Designing a minibinder for a Bacillaceae RNA polymerase sigma factor

The surface this binder covers is built mostly from helices, with a patch of leucine, isoleucine and tyrosine side chains bordered by charged residues. It belongs to an RNA polymerase sigma factor from Bacillaceae, a type of protein that directs the polymerase to promoters.

The target sequence, which may be a single domain of the protein: MRRSEIISEWFQQYHQDVYNFLVYYTGKLDTEDLVQEVFIKALNGIDRFDGRSSPKTWLFSIARNVAVDESRKQKRRGSGRTVTLDKAPEVRSDRSPEDILQDHELKRQLYESIQSLKSNYREVLILRGIKDLTVAETAAVLGWSESKVKTTYSRAIKTLRMKQGGTRDE

The starting minibinder, 76 residues long: DDDDLDPADQQMLLIFAFAFNPRVDARFRSRIARLLASGVRLSPEMFRILEELARRAGRPGRRLLRRVRRVRRAQQ

Predicted complex (target, then binder):
Amino acid sequence: MRRSEIISEWFQQYHQDVYNFLVYYTGKLDTEDLVQEVFIKALNGIDRFDGRSSPKTWLFSIARNVAVDESRKQKRRGSGRTVTLDKAPEVRSDRSPEDILQDHELKRQLYESIQSLKSNYREVLILRGIKDLTVAETAAVLGWSESKVKTTYSRAIKTLRMKQGGTRDE
Amino acid sequence: DDDDLDPADQQMLLIFAFAFNPRVDARFRSRIARLLASGVRLSPEMFRILEELARRAGRPGRRLLRRVRRVRRAQQ
């Protein structure tokens, strides 16, 4: 199978996961250019893909590098664009308007809390907690030991919980 | 994978899933089941979240939804 055909199949299968990772990491909804960058890098680097990791894990490694670079650019510019929850996907909504509004506020608060985390906490939380990668897969993406993944994940969750507890107690 | 997290941290992960994951797969269903089995007392708001997560699991979540409701009644 040609390289372009492989990358096209991976785009169809994984682009939404890559998009969501980039949004959660960078805090920007307008990440289509970053998604394109990930898959262009994958196309250019696919001959170096040795199959030791899954395609998904390898794509997240690329996406992580793209996200880190984008976050560094954001810090230099001082721009802090906040993701609006109104543009987040809504799969099912047979709920009352009051419930829907409360759920949007919760999403916004959690999203802001993620953006306030140190980069290592944010990375591991997104990969393990949102994308549900295994400890081993997360270690491969981040270049960490499995022990560091476990310890950092536990600390990231506790930090996130403290931020939520300081805002509103439910 | 390993879910060594205490019940408070497990609840935080499920709130996170409620906020960001439109679908609930077997991994999240297992997290709900373990939280219920832990015997921890849960707030009415946490039960609402668990019921919604079980609903998002579709047909595989029906048994879990009934269990969430049973545990809720037992803690009242």

Every structure and outcome here reflects how a prediction model sees the interface, and none comes from an experiment. Each step makes one replacement in the binder and is compared with the baseline, the best design up to that point.

1. What does reversing a charge in the binder's third helix with E45R do? Predicted binding is about the same, so the baseline stays. E45 has no consistent partner, and arginine only grazes the target's L106. Nearby, the binder's R48 loses a salt bridge to target D103 but also escapes the like charge of target R95, changes that may offset each other.

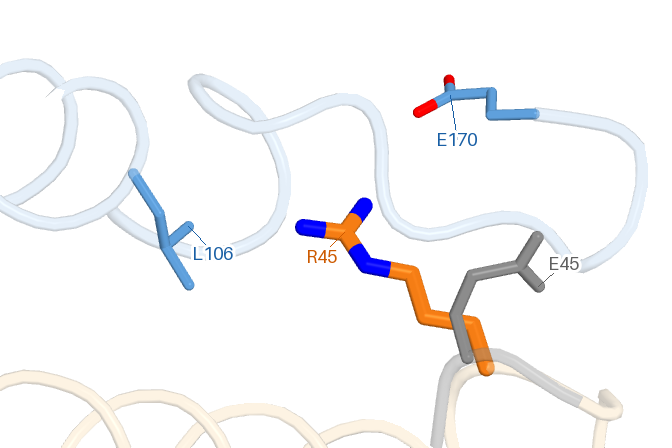
E45R is shown with target L106 and E170, with the old side chain gray, the new one orange and target residues blue. Each close-up shows one of several predicted models, with close polar atoms joined by dashes; the text follows the consensus of the predictions, so the two can differ.

2. Does Q75R, near the end of the fourth helix, make a difference? The modelled interface is essentially unchanged, and Q75 remains. Neither glutamine nor arginine makes lasting contact with the target, so the added charge appears to have nothing to act on.

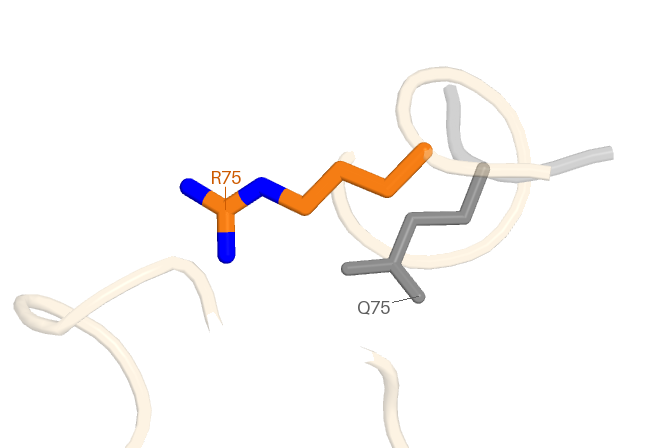
Q75R is shown with the old binder laid onto the new pose and no target residue near enough to draw.

3. How does A19W fare in the first helix? It is predicted to impair binding and is dropped. The small alanine rests against the target's K107, whereas the tryptophan variant cannot be placed on the target with confidence. A likely reason is that the chains sit too close here to admit a bulky ring system.

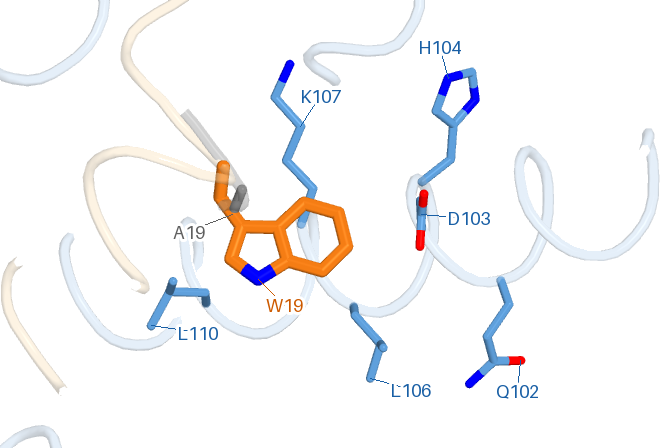
A19W is shown among target Q102, D103, H104, L106, K107 and L110.

4. What about D9P, earlier in the same helix? This replacement is expected to reduce affinity, so aspartate stays. D9 lies against target I157 and forms salt bridges with K158 and R161, while the proline variant has no reliable bound arrangement. Proline removes the charge and can distort a helix, and either could contribute.

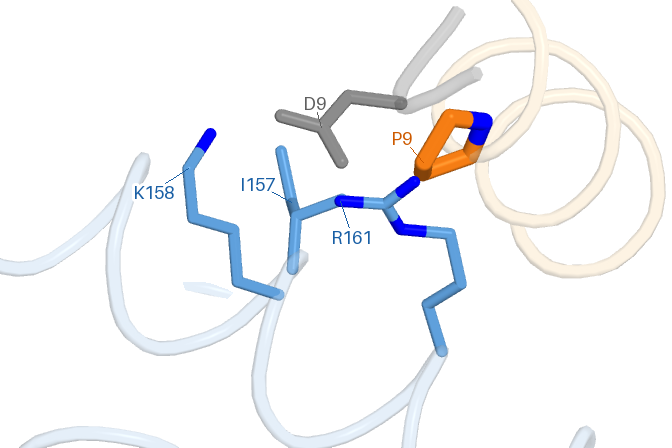
D9P is laid onto the earlier design's pose beside target I157, K158 and R161.

5. What happens when F16I trades a ring for a branched side chain in the first helix? The modelled interface improves greatly, and this becomes the baseline. Phenylalanine touches the target's I114, L125, I130 and L160, of which isoleucine keeps I130 and L160. The contacts alone do not explain so large a gain, though a smaller hydrophobic residue may let the helix settle more comfortably.

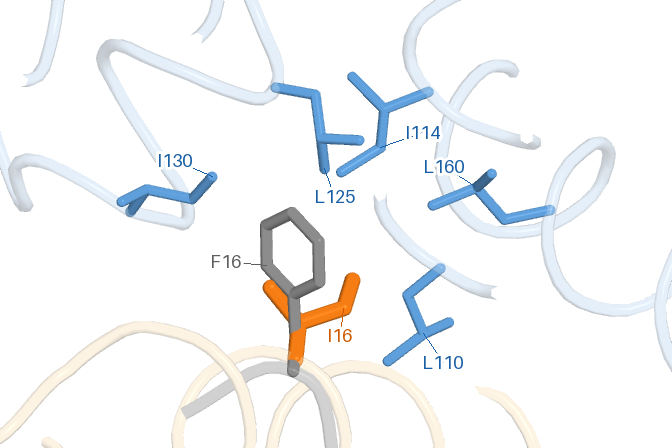
F16I is shown with target L110, I114, L125, I130 and L160.

6. How does the same exchange play out one turn along, as F20I? Here it is predicted to impair binding, and F20 is retained. The ring reaches across target Y24, K107, L110, Y111, I114 and I130, but isoleucine meets only Y24 and I130. The binder's A19 picks up target L110, apparently too little to make up for the lost coverage.

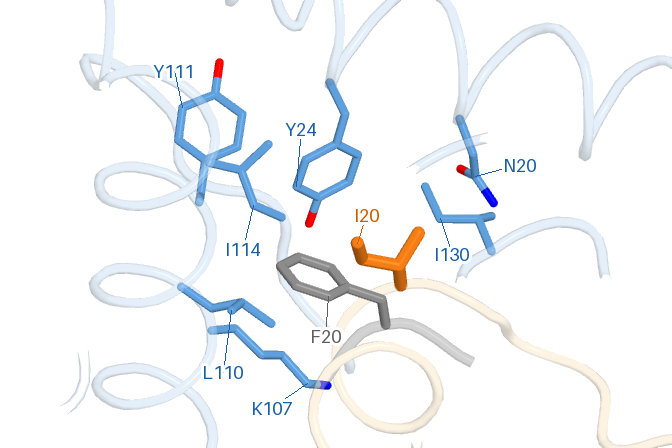
F20I is shown with target residues including Y24, K107, L110, Y111, I114 and I130.

7. What comes of putting a charge in the binder's opening loop with L5E? The modelled interface deteriorates, so leucine is kept. L5 sits against target S154 and I157, while glutamate finds no steady partner. The binder's M12 also loses touch with I157, suggesting that the leucine helps seat this end of the binder.

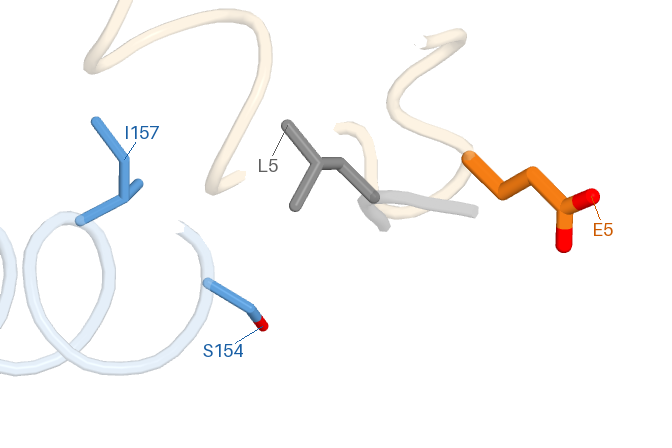
L5E is shown beside target S154 and I157.

8. What does N21F do in the loop after the first helix? Affinity is expected to fall, and the baseline holds. Asparagine only brushes target I130, whereas phenylalanine leans on both I130 and Y24. However, the binder's F20 loses its own contact with I130, so the new ring may be competing with its neighbour for the same surface.

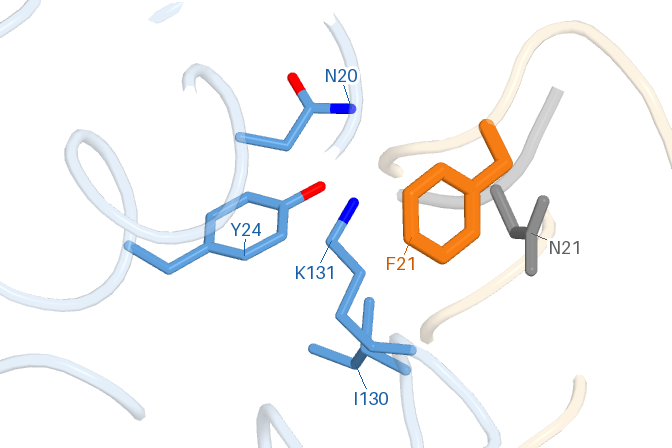
N21F is shown with target N20, Y24, I130 and K131.

9. Does removing a charge from the opening loop with D6T matter? It leaves predicted binding much as it was and is not adopted. D6 makes only glancing contact with target K158, and threonine has no persistent contact. Salt bridges from binder D1 to target R128 and from binder D9 to target K158 also disappear, which suggests that neither is essential.

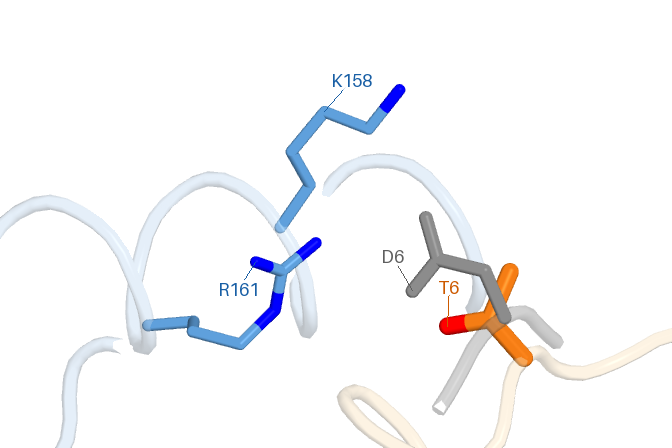
D6T is shown near target K158 and R161.

10. What is the effect of adding a hydroxyl with F20Y? It is expected to reduce affinity, so phenylalanine stays. Tyrosine keeps target Y24, K107, L110 and I130 and hydrogen bonds to the backbone of Y111, but gives up packing against Y111 and I114. Binder A19 also loses target K107, and binder D9 its bridge to K158. Accommodating the polar group may shift the ring out of its better fit.

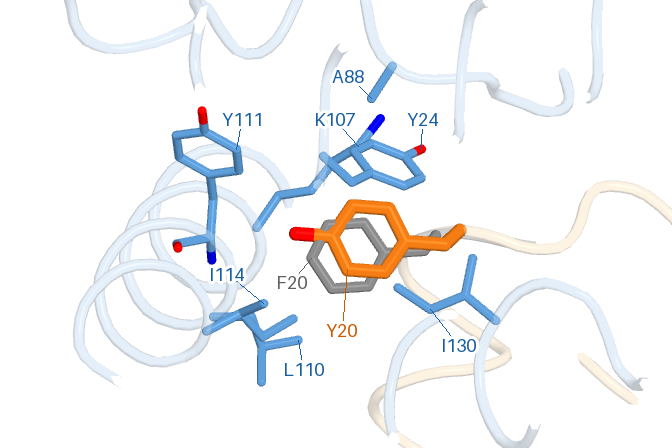
F20Y is shown with target residues including Y24, K107, L110, Y111, I114 and I130.

11. How does M12L, a swap between hydrophobic residues in the first helix, turn out? The modelled interface gets worse, and M12 remains. Methionine spans target I157, L160 and R161, while leucine misses I157. A new salt bridge from binder D6 to target R161 does not rescue it, so methionine's reach and flexibility probably matter.

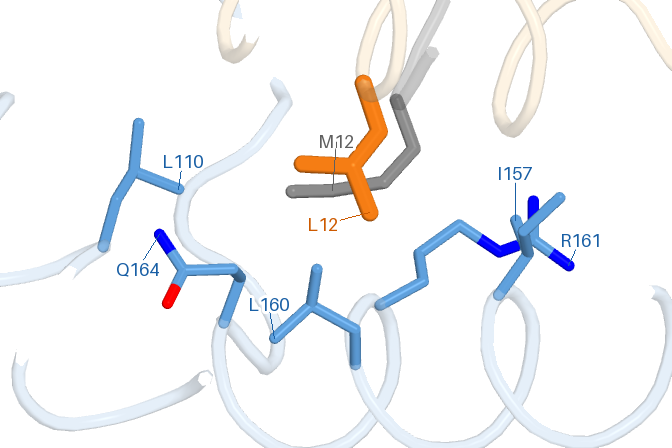
M12L is shown with target L110, I157, L160, R161 and Q164.

12. What if D9M puts a neutral, helix-friendly residue at position 9? It is predicted to impair binding severely and is discarded. Aspartate's contact with target I157 and its bridges to K158 and R161 give way to a complex too uncertain to interpret. Since methionine suits helices, the lost charge is a likelier cause than backbone distortion.

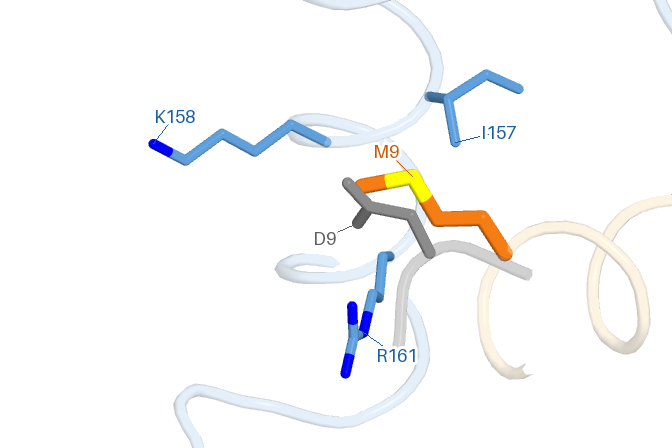
D9M is shown beside target I157, K158 and R161.

13. And what of an aromatic residue there, with D9Y? A large drop in affinity is expected, and D9 stays. Again the binder has no trustworthy placement. Tyrosine can hydrogen bond but cannot replace aspartate's salt bridges to target K158 and R161. Proline, methionine and tyrosine all lack the negative charge, the simplest explanation for their shared result.

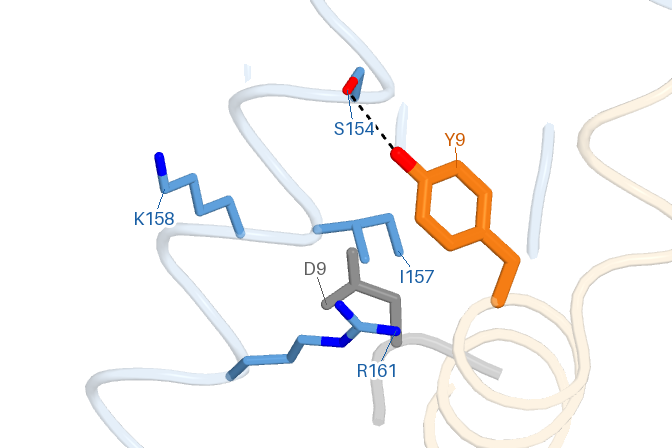
D9Y is shown with target S154, I157, K158 and R161.

14. Where does F28K, in the second helix, lead? It is predicted to improve binding and joins F16I in the baseline. Phenylalanine lies against the target's acidic D132, and lysine turns that contact into a salt bridge. The binder's R27 gives up its own bridge to D132, but a positive charge at position 28 seems a better match for this loop than a nonpolar ring.

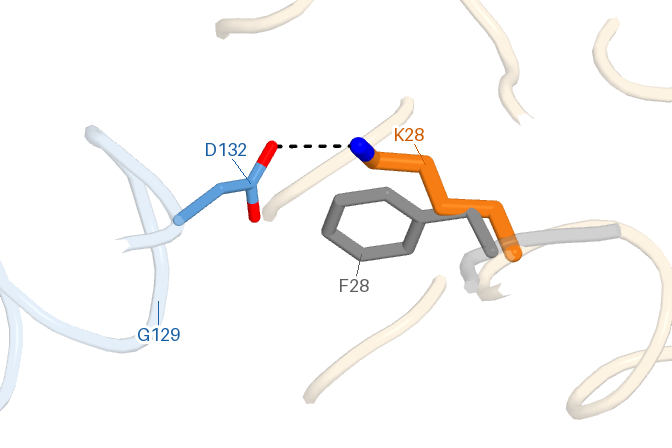
F28K is shown next to target G129 and D132.

15. How does the first helix respond to L13E? This replacement is expected to enhance affinity, and it is carried forward. Leucine touches target Y153 and I157. Glutamate lets go of I157 but still lies along Y153 and adds a hydrogen bond to it, plausibly suiting a tyrosine that offers both a ring and a hydroxyl. Farther away, binder R48 gains contact with target D99.

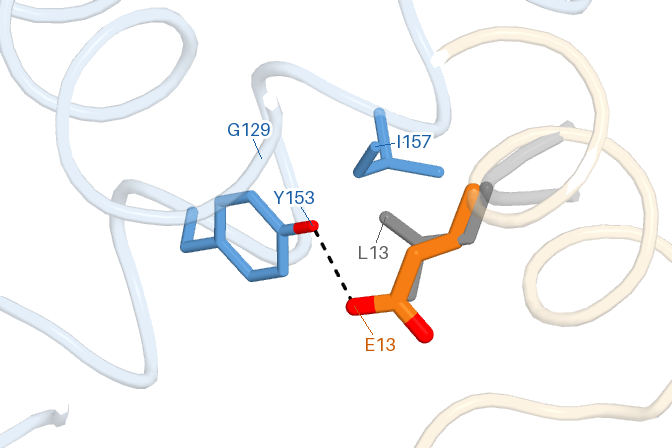
L13E is shown with target G129, Y153 and I157.

16. What does D25S do in the loop before the second helix? The modelled interface is neither clearly better nor worse, so D25 stays. Serine replaces a like-charge approach to target D132 with a hydrogen bond, and binder R27 gains contacts with target R128 and a bridge to D132. Binder N21, however, loses its hydrogen bond to D132. These seemingly favorable changes do not readily explain the level result.

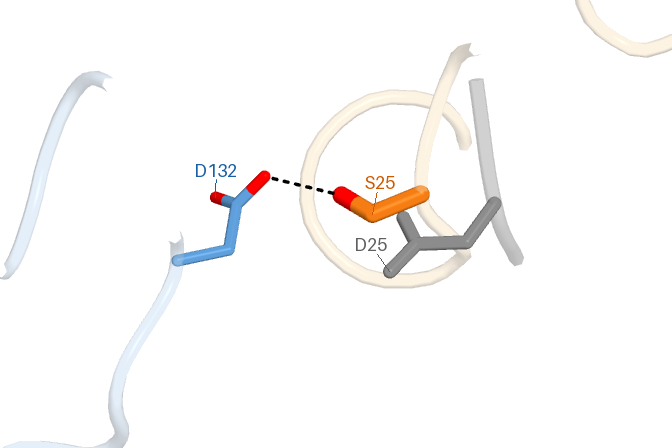
D25S is shown beside target D132.

17. How does an added hydroxyl fare in the first helix as F18Y? Expected affinity hardly moves, and the baseline is unchanged. Tyrosine preserves the ring's contacts with target D103 and L106 and adds hydrogen bonds to R95 and D103. Meanwhile, binder R48 leaves the vicinity of target R95 and loses its contact with D99 and its bridge to D103, so one set of polar interactions may simply replace another.

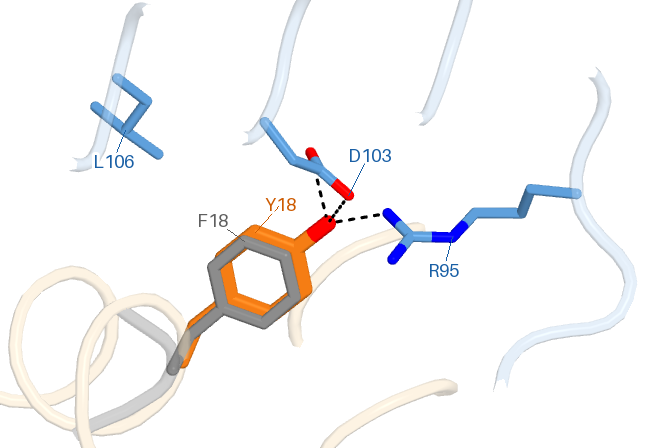
F18Y is shown with target R95, D103 and L106.

The best design is the one from step 15, which combines F16I, F28K and L13E and is predicted to bind far better than the start.

Its sequence is: DDDDLDPADQQMELIIAFAFNPRVDARKRSRIARLLASGVRLSPEMFRILEELARRAGRPGRRLLRRVRRVRRAQQ

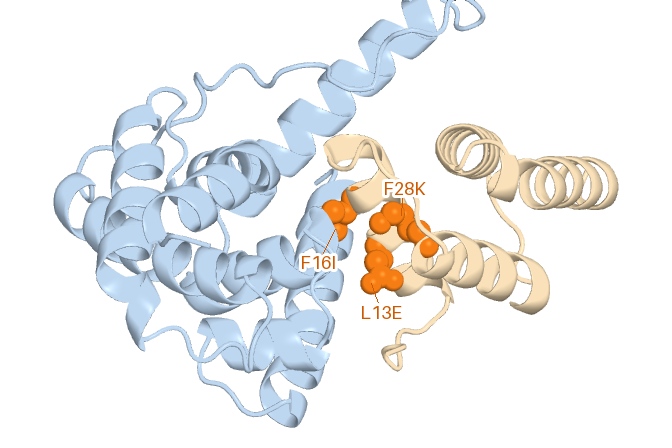
The final complex shows the target in pale blue and the binder in pale orange, with side chains that differ from the start as orange spheres.

What does this target want from a binder? The predictions favor a first helix with closely fitted hydrophobic side chains: flexible methionine at 12 against target I157, L160 and R161, compact isoleucine at 16 against L125 and L160, small alanine at 19 beside K107, and phenylalanine at 20 across the patch around Y24, L110 and I114. In the opening loop, leucine at 5 is preferred to glutamate.

Around that core, they favor polar residues matched to their partners: aspartate at 9 facing target R161, glutamate at 13 hydrogen bonding to target Y153, and lysine at 28 pairing with target D132. The replacements tried at binder positions 6, 18, 25, 45 and 75 make little predicted difference.

Above all, the predictions argue against removing the binder's charge at 9. They also disfavor bulky rings at 19 or 21, leucine at 12, and isoleucine or tyrosine at 20. On this surface, an extra contact or hydrogen bond is no guarantee of better modelled binding, so each one is best judged alongside what its neighbours gain or lose.